The target is the bacteriocin immunity protein of Lactiplantibacillus.

Target sequence: MCNVKSEVQGIIQDLYQELAPTAANQEIRAALLKAHQQLKQAPQLDHALIKRLTNDVTYNIFTKQLRLTPTENLLVSELLSVSHRLSA

Starting nanobody, numbered sequentially along the chain: ELQLVESGGGLVQAGGSLTVSCAASGFTFGIVWMGWSRQAPGKERELVAMINDDGTTNYADTVEGRFTISRDNAKNTLYLQMNSLKPEDTAMYYCVALVIGVVLPDGGNKDYWGQGTQVTVSG

Backbone model:
């Protein structure tokens, strides 16, 4: 059986590793770490947590004028795709 | 290509209301959300409202409770209803869209901006 929680956890970990620890990325990296810890503590995937994470990530991409690498773009796209599936 | 054109700006007295509109034309895949960003002279840009593809909205603290973002998908139009206007709300208001997940020559994301519409609030 496919485990959406494990999928989300993998995306969060990979994106955290891809984002260099720069000042511009600091808020996104903090949001990913917070989401990682919250998912570890929960028995089931919290859909609202994923929605908040995607909002925080995309808000900071815009406000910090970030230019994502192809790998980062793919990971953010995968996170958005999961968030969309959870809202269905 | 996605194009955004704002309208509805103008002069309004403090405490008044105004609605600005954004007509979207053209197309792109990967729009994550649309929103309104404003810039007053000498100030940094501020994203004041955003609306996601599922209709979820978010607001900056400076406008929450006074501004409402909405979308009419049939008309491809984004709105910002501004109530209880203050002189501090005086700014150029830009319609914006964030695109992620499309392969672009420069990387993986792009923001689209309209030309802006001026809102001036007099005391």

All structures and binding changes here are a model's predictions for each variant, not measurements.

The first mutant pairs I100F with D111F, both in the binder's CDR3. I100 rests on target V76 and L80, and D111 lies against target F62. The pair outperforms the starting design in silico and becomes the incumbent. F100 extends its reach to target T58, I61 and L68, while F111 meets I61, F62 and Q65. Broader nonpolar contact, or removing a charge from beside an aromatic ring, could explain the gain, but this mutant cannot separate the edits.

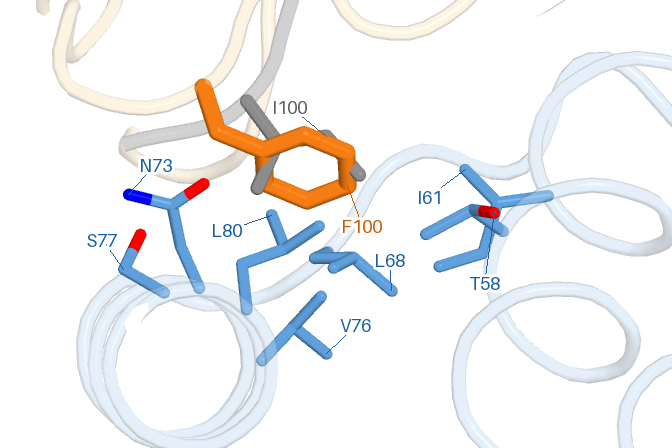
I100F among target T58, I61, L68, N73, V76, S77 and L80, with the old side chain gray, the new one orange and target residues blue. Dashes in these pictures mark polar contacts in a single prediction; the text follows the consensus of the predictions, so the two can differ.

V103G removes a CDR3 side chain that has no lasting contact with the target. The edit is predicted to be neutral, and the incumbent stays. Glycine makes no steady contact either, so the valine seems to contribute little.

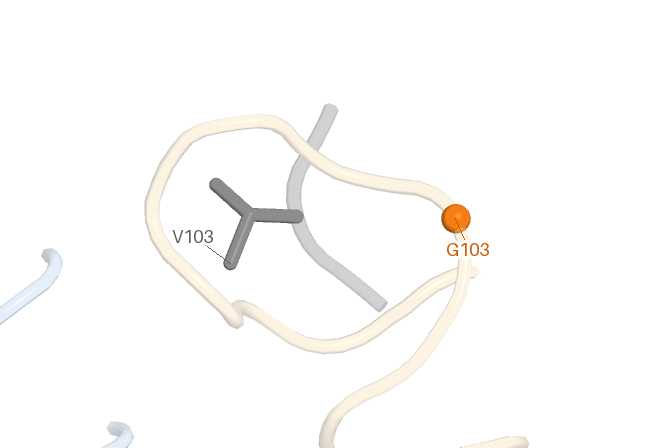
V103G with the old binder laid onto the new pose and no target residue near enough to draw.

Next come D53Q in CDR2 and L104W in CDR3. D53 hydrogen-bonds to target H84, while L104 has no consistent partner. This mutant scores level with the incumbent and is set aside. Q53 only grazes target L80, W104 finds no partner, and binder D54 loses its hydrogen bond to target N55. Those polar links appear dispensable here.

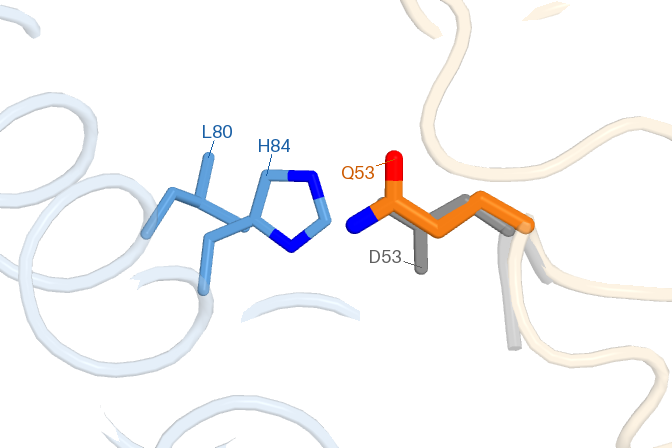
D53Q beside target L80 and H84.

G108L adds a side chain to a CDR3 glycine that just brushes target L68 and N73. Predicted binding is essentially unchanged, so glycine stays. The leucine lies against target T69 and P70, but this extra nonpolar contact apparently offers no net benefit.

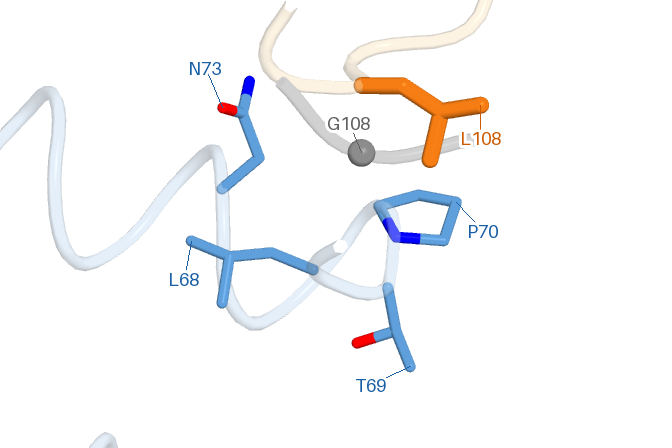
G108L with target L68, T69, P70 and N73.

V32K in CDR1 comes with V96A in CDR3. V32 touches target T58 and L80, and V96 touches F62. The mutant scores far below the incumbent and is dropped. K32 keeps T58 but loses L80, A96 still reaches F62, and binder N109 loses its hold on target L68. A charge beside leucine and thinner packing on F62 are both plausible costs, though neither edit can be blamed alone.

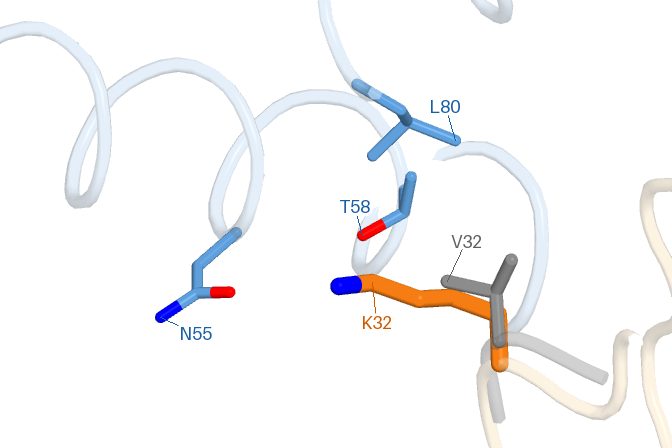
V32K near target N55, T58 and L80.

D54E lengthens a CDR2 acid that sits against target K51, forms a salt bridge with it and hydrogen-bonds to N55. The result is a tie in silico, and D54 is retained. Glutamate preserves only the salt bridge, which suggests that the exact fit of this acid matters little.

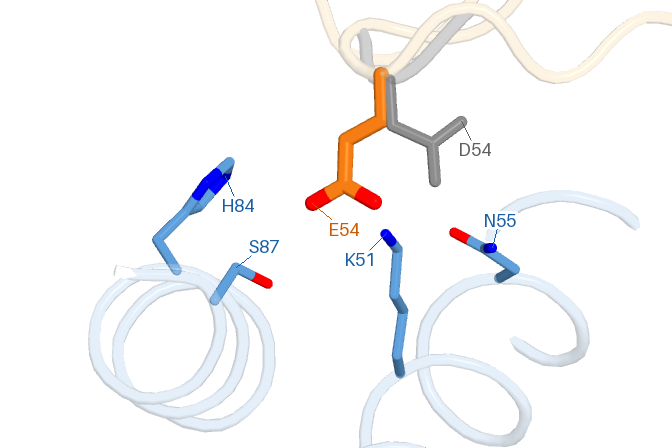
D54E with target K51, N55, H84 and S87.

Also in CDR2, N58K replaces an asparagine that leans on target Y59. It scores about the same as the incumbent and is not kept. Lysine also lies against Y59, perhaps using its methylene groups while leaving the charge in solvent.

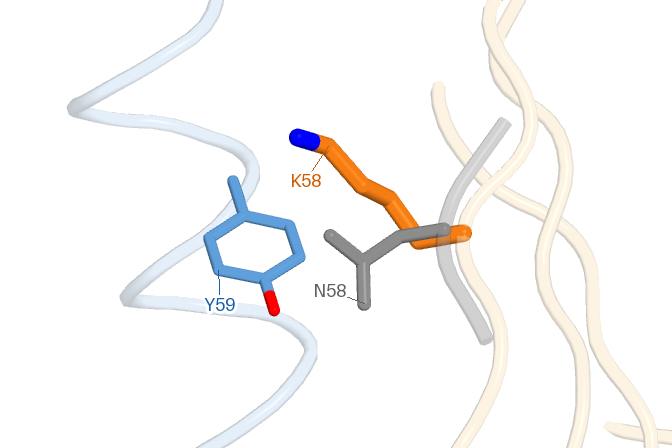
N58K beside target Y59.

L98S puts a small polar residue in CDR3 where leucine contacts target I61 and F62. The edit is predicted to be deleterious, so L98 remains. Serine still touches F62 but no longer reaches I61, probably leaving this hydrophobic patch less well covered.

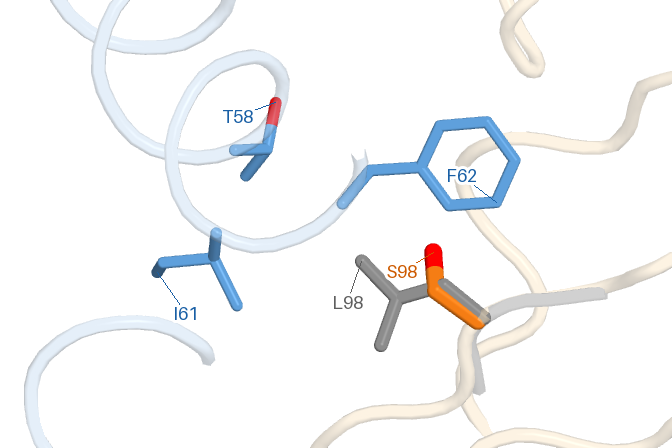
L98S with target T58, I61 and F62.

N58H returns to the CDR2 asparagine next to target Y59. The mutant performs on a par with the incumbent in silico and is not adopted. Histidine keeps the Y59 contact, as lysine does, so the position seems tolerant of different polar side chains.

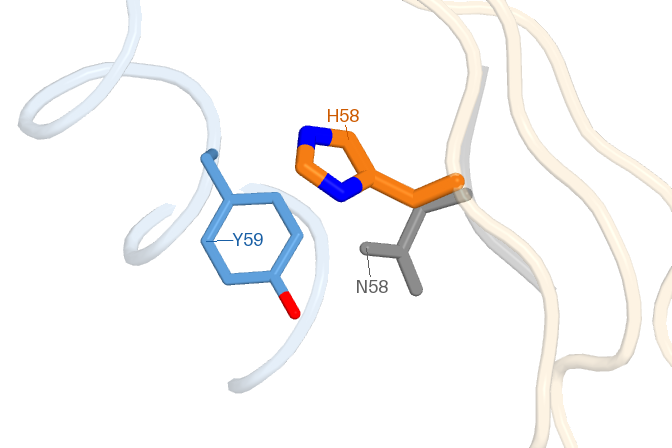
N58H next to target Y59.

G108R places arginine at the CDR3 glycine that skims target L68 and N73. It scores above the incumbent and takes its place. R108 hydrogen-bonds to the backbone of target R67 and L68 and lies along R67, L68 and P70, while binder D53 loses its bond to target H84. Since leucine here is neutral, the backbone hydrogen bonds are the likely advantage, apparently outweighing the nearby positive charge of R67.

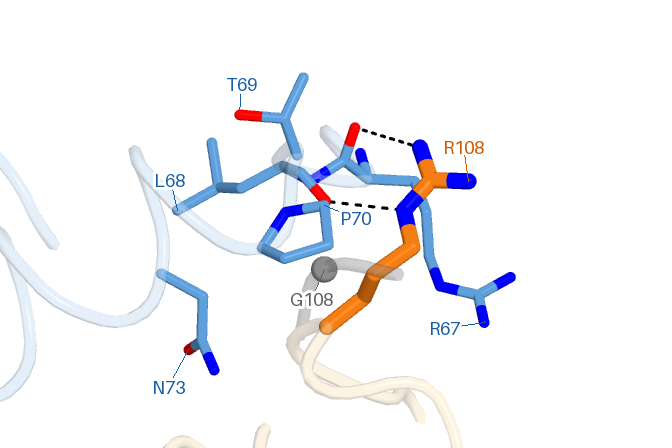
G108R with target R67, L68, T69, P70 and N73.

G101Q alters a CDR3 glycine whose backbone hydrogen-bonds to target N73. The prediction is neutral, leaving the incumbent in place. Q101 makes only glancing contact with N73, while binder V102 picks up target L74. The loss and the gain may offset each other.

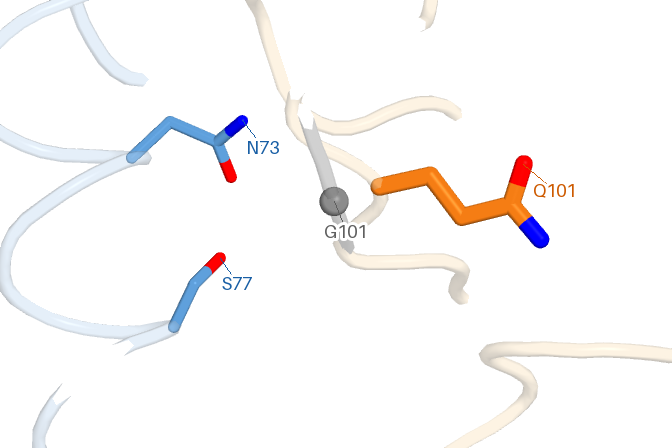
G101Q near target N73 and S77.

F100I restores the starting residue in CDR3, where phenylalanine spans target T58, I61, V76 and L80. The reversion outperforms the incumbent in silico and is carried forward. I100 settles on target V76, S77 and L80, and binder D53 regains its bond to target H84. The branched side chain may fit this helix better despite its shorter reach. By inference, D111F probably drove the first mutant's gain, although R108 was absent then.

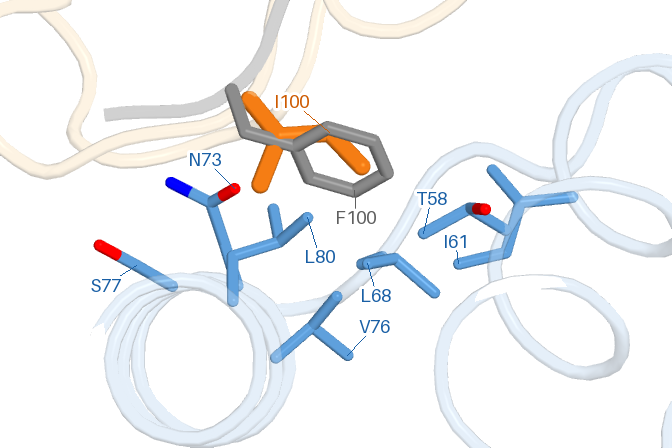
F100I among target T58, I61, L68, N73, V76, S77 and L80.

N58K in CDR2 is now combined with F111R in CDR3. N58 touches target Y59, and F111 covers I61, F62 and Q65. The combination is predicted to be strongly deleterious and is discarded. K58 keeps Y59. R111 retains F62 and hydrogen-bonds to Q65 but loses I61, and binder I100 slips off target V76 and S77. Because N58K alone is neutral on an earlier incumbent, F111R is the likelier cause, bringing charge to a nonpolar patch.

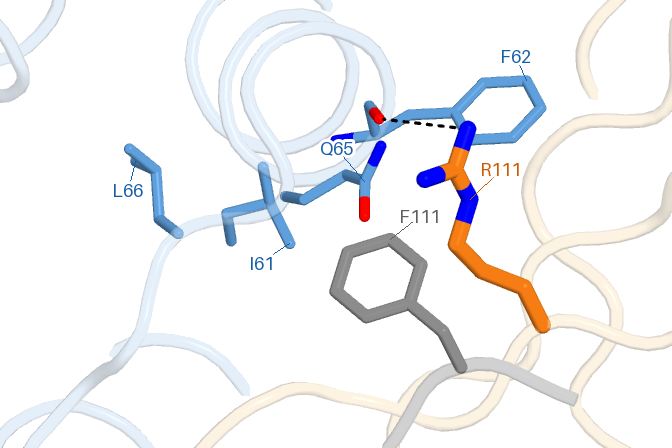
F111R with target I61, F62, Q65 and L66.

D54S in CDR2 accompanies N109M in CDR3. D54 pairs with target K51 and N55, while N109 hydrogen-bonds to the backbone of target L66 and L68 and, through its own backbone, to R67. This mutant underperforms by a wide margin in silico, and neither edit is kept. S54 touches K51 without a salt bridge, and M109 leaves the target loop for I61. The salt bridge from binder D106 to target R67 also goes. Lost polar pairing at either edited site could be responsible.

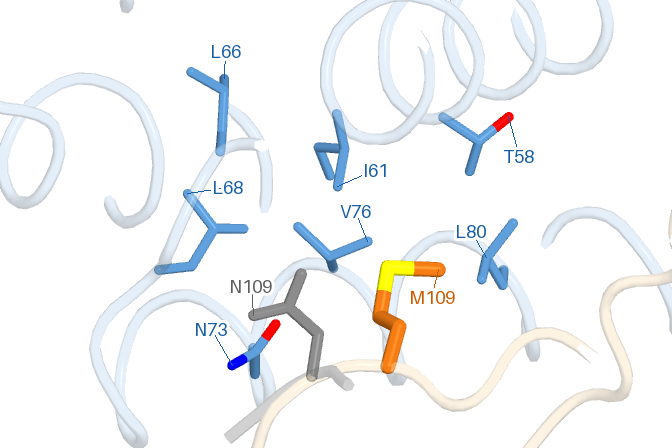
N109M with target T58, I61, L66, L68, N73, V76 and L80.

G101N revisits the CDR3 glycine bonded through its backbone to target N73. It scores alongside the incumbent, which stays. Asparagine preserves that bond, and binder V102 gains target L74. As with glutamine, an amide side chain seems to be accommodated without adding much.

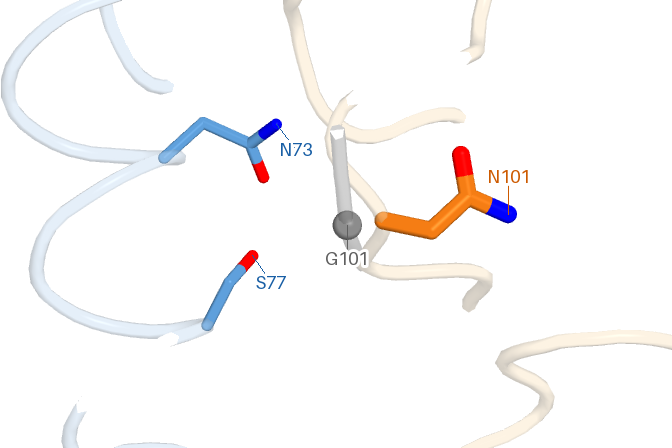
G101N beside target N73 and S77.

I100T introduces a hydroxyl where the CDR3 isoleucine meets target V76, S77 and L80. The mutant falls far below the incumbent in silico, so I100 stays. Threonine holds only L80. Though branched like isoleucine, it is probably too small and polar to cover this surface.

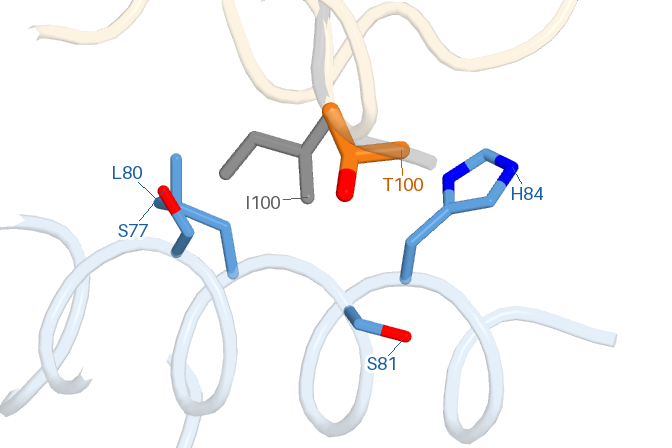
I100T with target S77, L80, S81 and H84, the old binder laid onto the new pose.

N109I changes only the CDR3 asparagine that bonds to the target loop at L66, R67 and L68. The edit is predicted to be highly deleterious and is rejected. I109 contacts target V76 instead, and the pose shifts, bringing binder framework residues S37 and R45 against target F62 and Q65, respectively. An isoleucine side chain cannot hydrogen-bond, so the amide likely anchors CDR3 to this loop, a reading that also fits the mutant containing N109M.

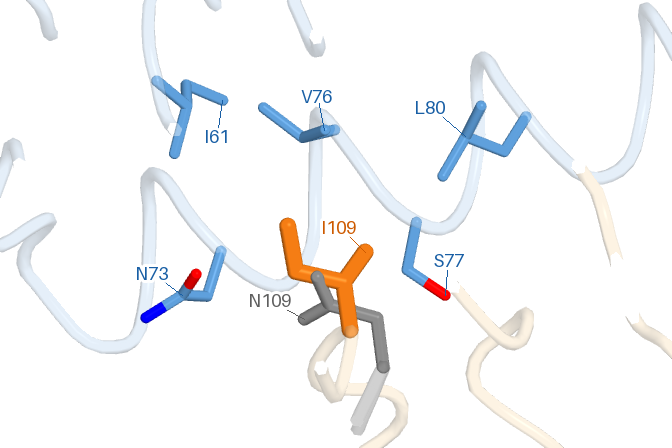
N109I with target I61, N73, V76, S77 and L80, the old binder laid onto the new pose.

The best design overall carries D111F and G108R, with position 100 back at isoleucine. It scores far above the starting nanobody, and its interface is predicted with confidence.

Final sequence: ELQLVESGGGLVQAGGSLTVSCAASGFTFGIVWMGWSRQAPGKERELVAMINDDGTTNYADTVEGRFTISRDNAKNTLYLQMNSLKPEDTAMYYCVALVIGVVLPDGRNKFYWGQGTQVTVSG

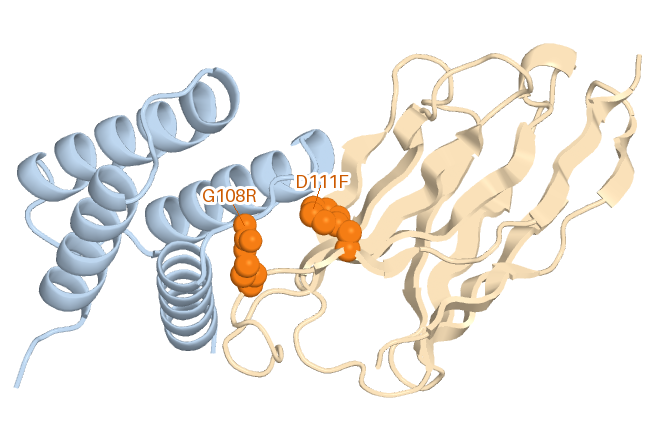
The final complex, with the target pale blue, the binder pale orange and side chains that differ from the start as orange spheres.

The predictions favor a binder that covers the target's helical face with hydrophobic side chains and hydrogen-bonds to the adjoining loop. Around target I61 and F62, that means binder L98 and an aromatic F111. Against target V76 and L80, binder position 100 does best with isoleucine, ahead of bulkier phenylalanine and far ahead of threonine. Binder V32 and V96 are best left as they are, though they were only changed together. Binder W33 also lies on target T58, Y59 and F62, but its importance is untested.

Along the backbone of target L66 to L68, the predictions favor hydrogen-bonding side chains, namely binder R108 and N109. An acid at binder position 54 maintains the modelled salt bridge to target K51, while binder positions 53, 58, 101, 103 and 104 tolerate the edits tried without gaining from them. The changes to avoid are charged or small polar residues in the hydrophobic contacts and nonpolar replacements for N109.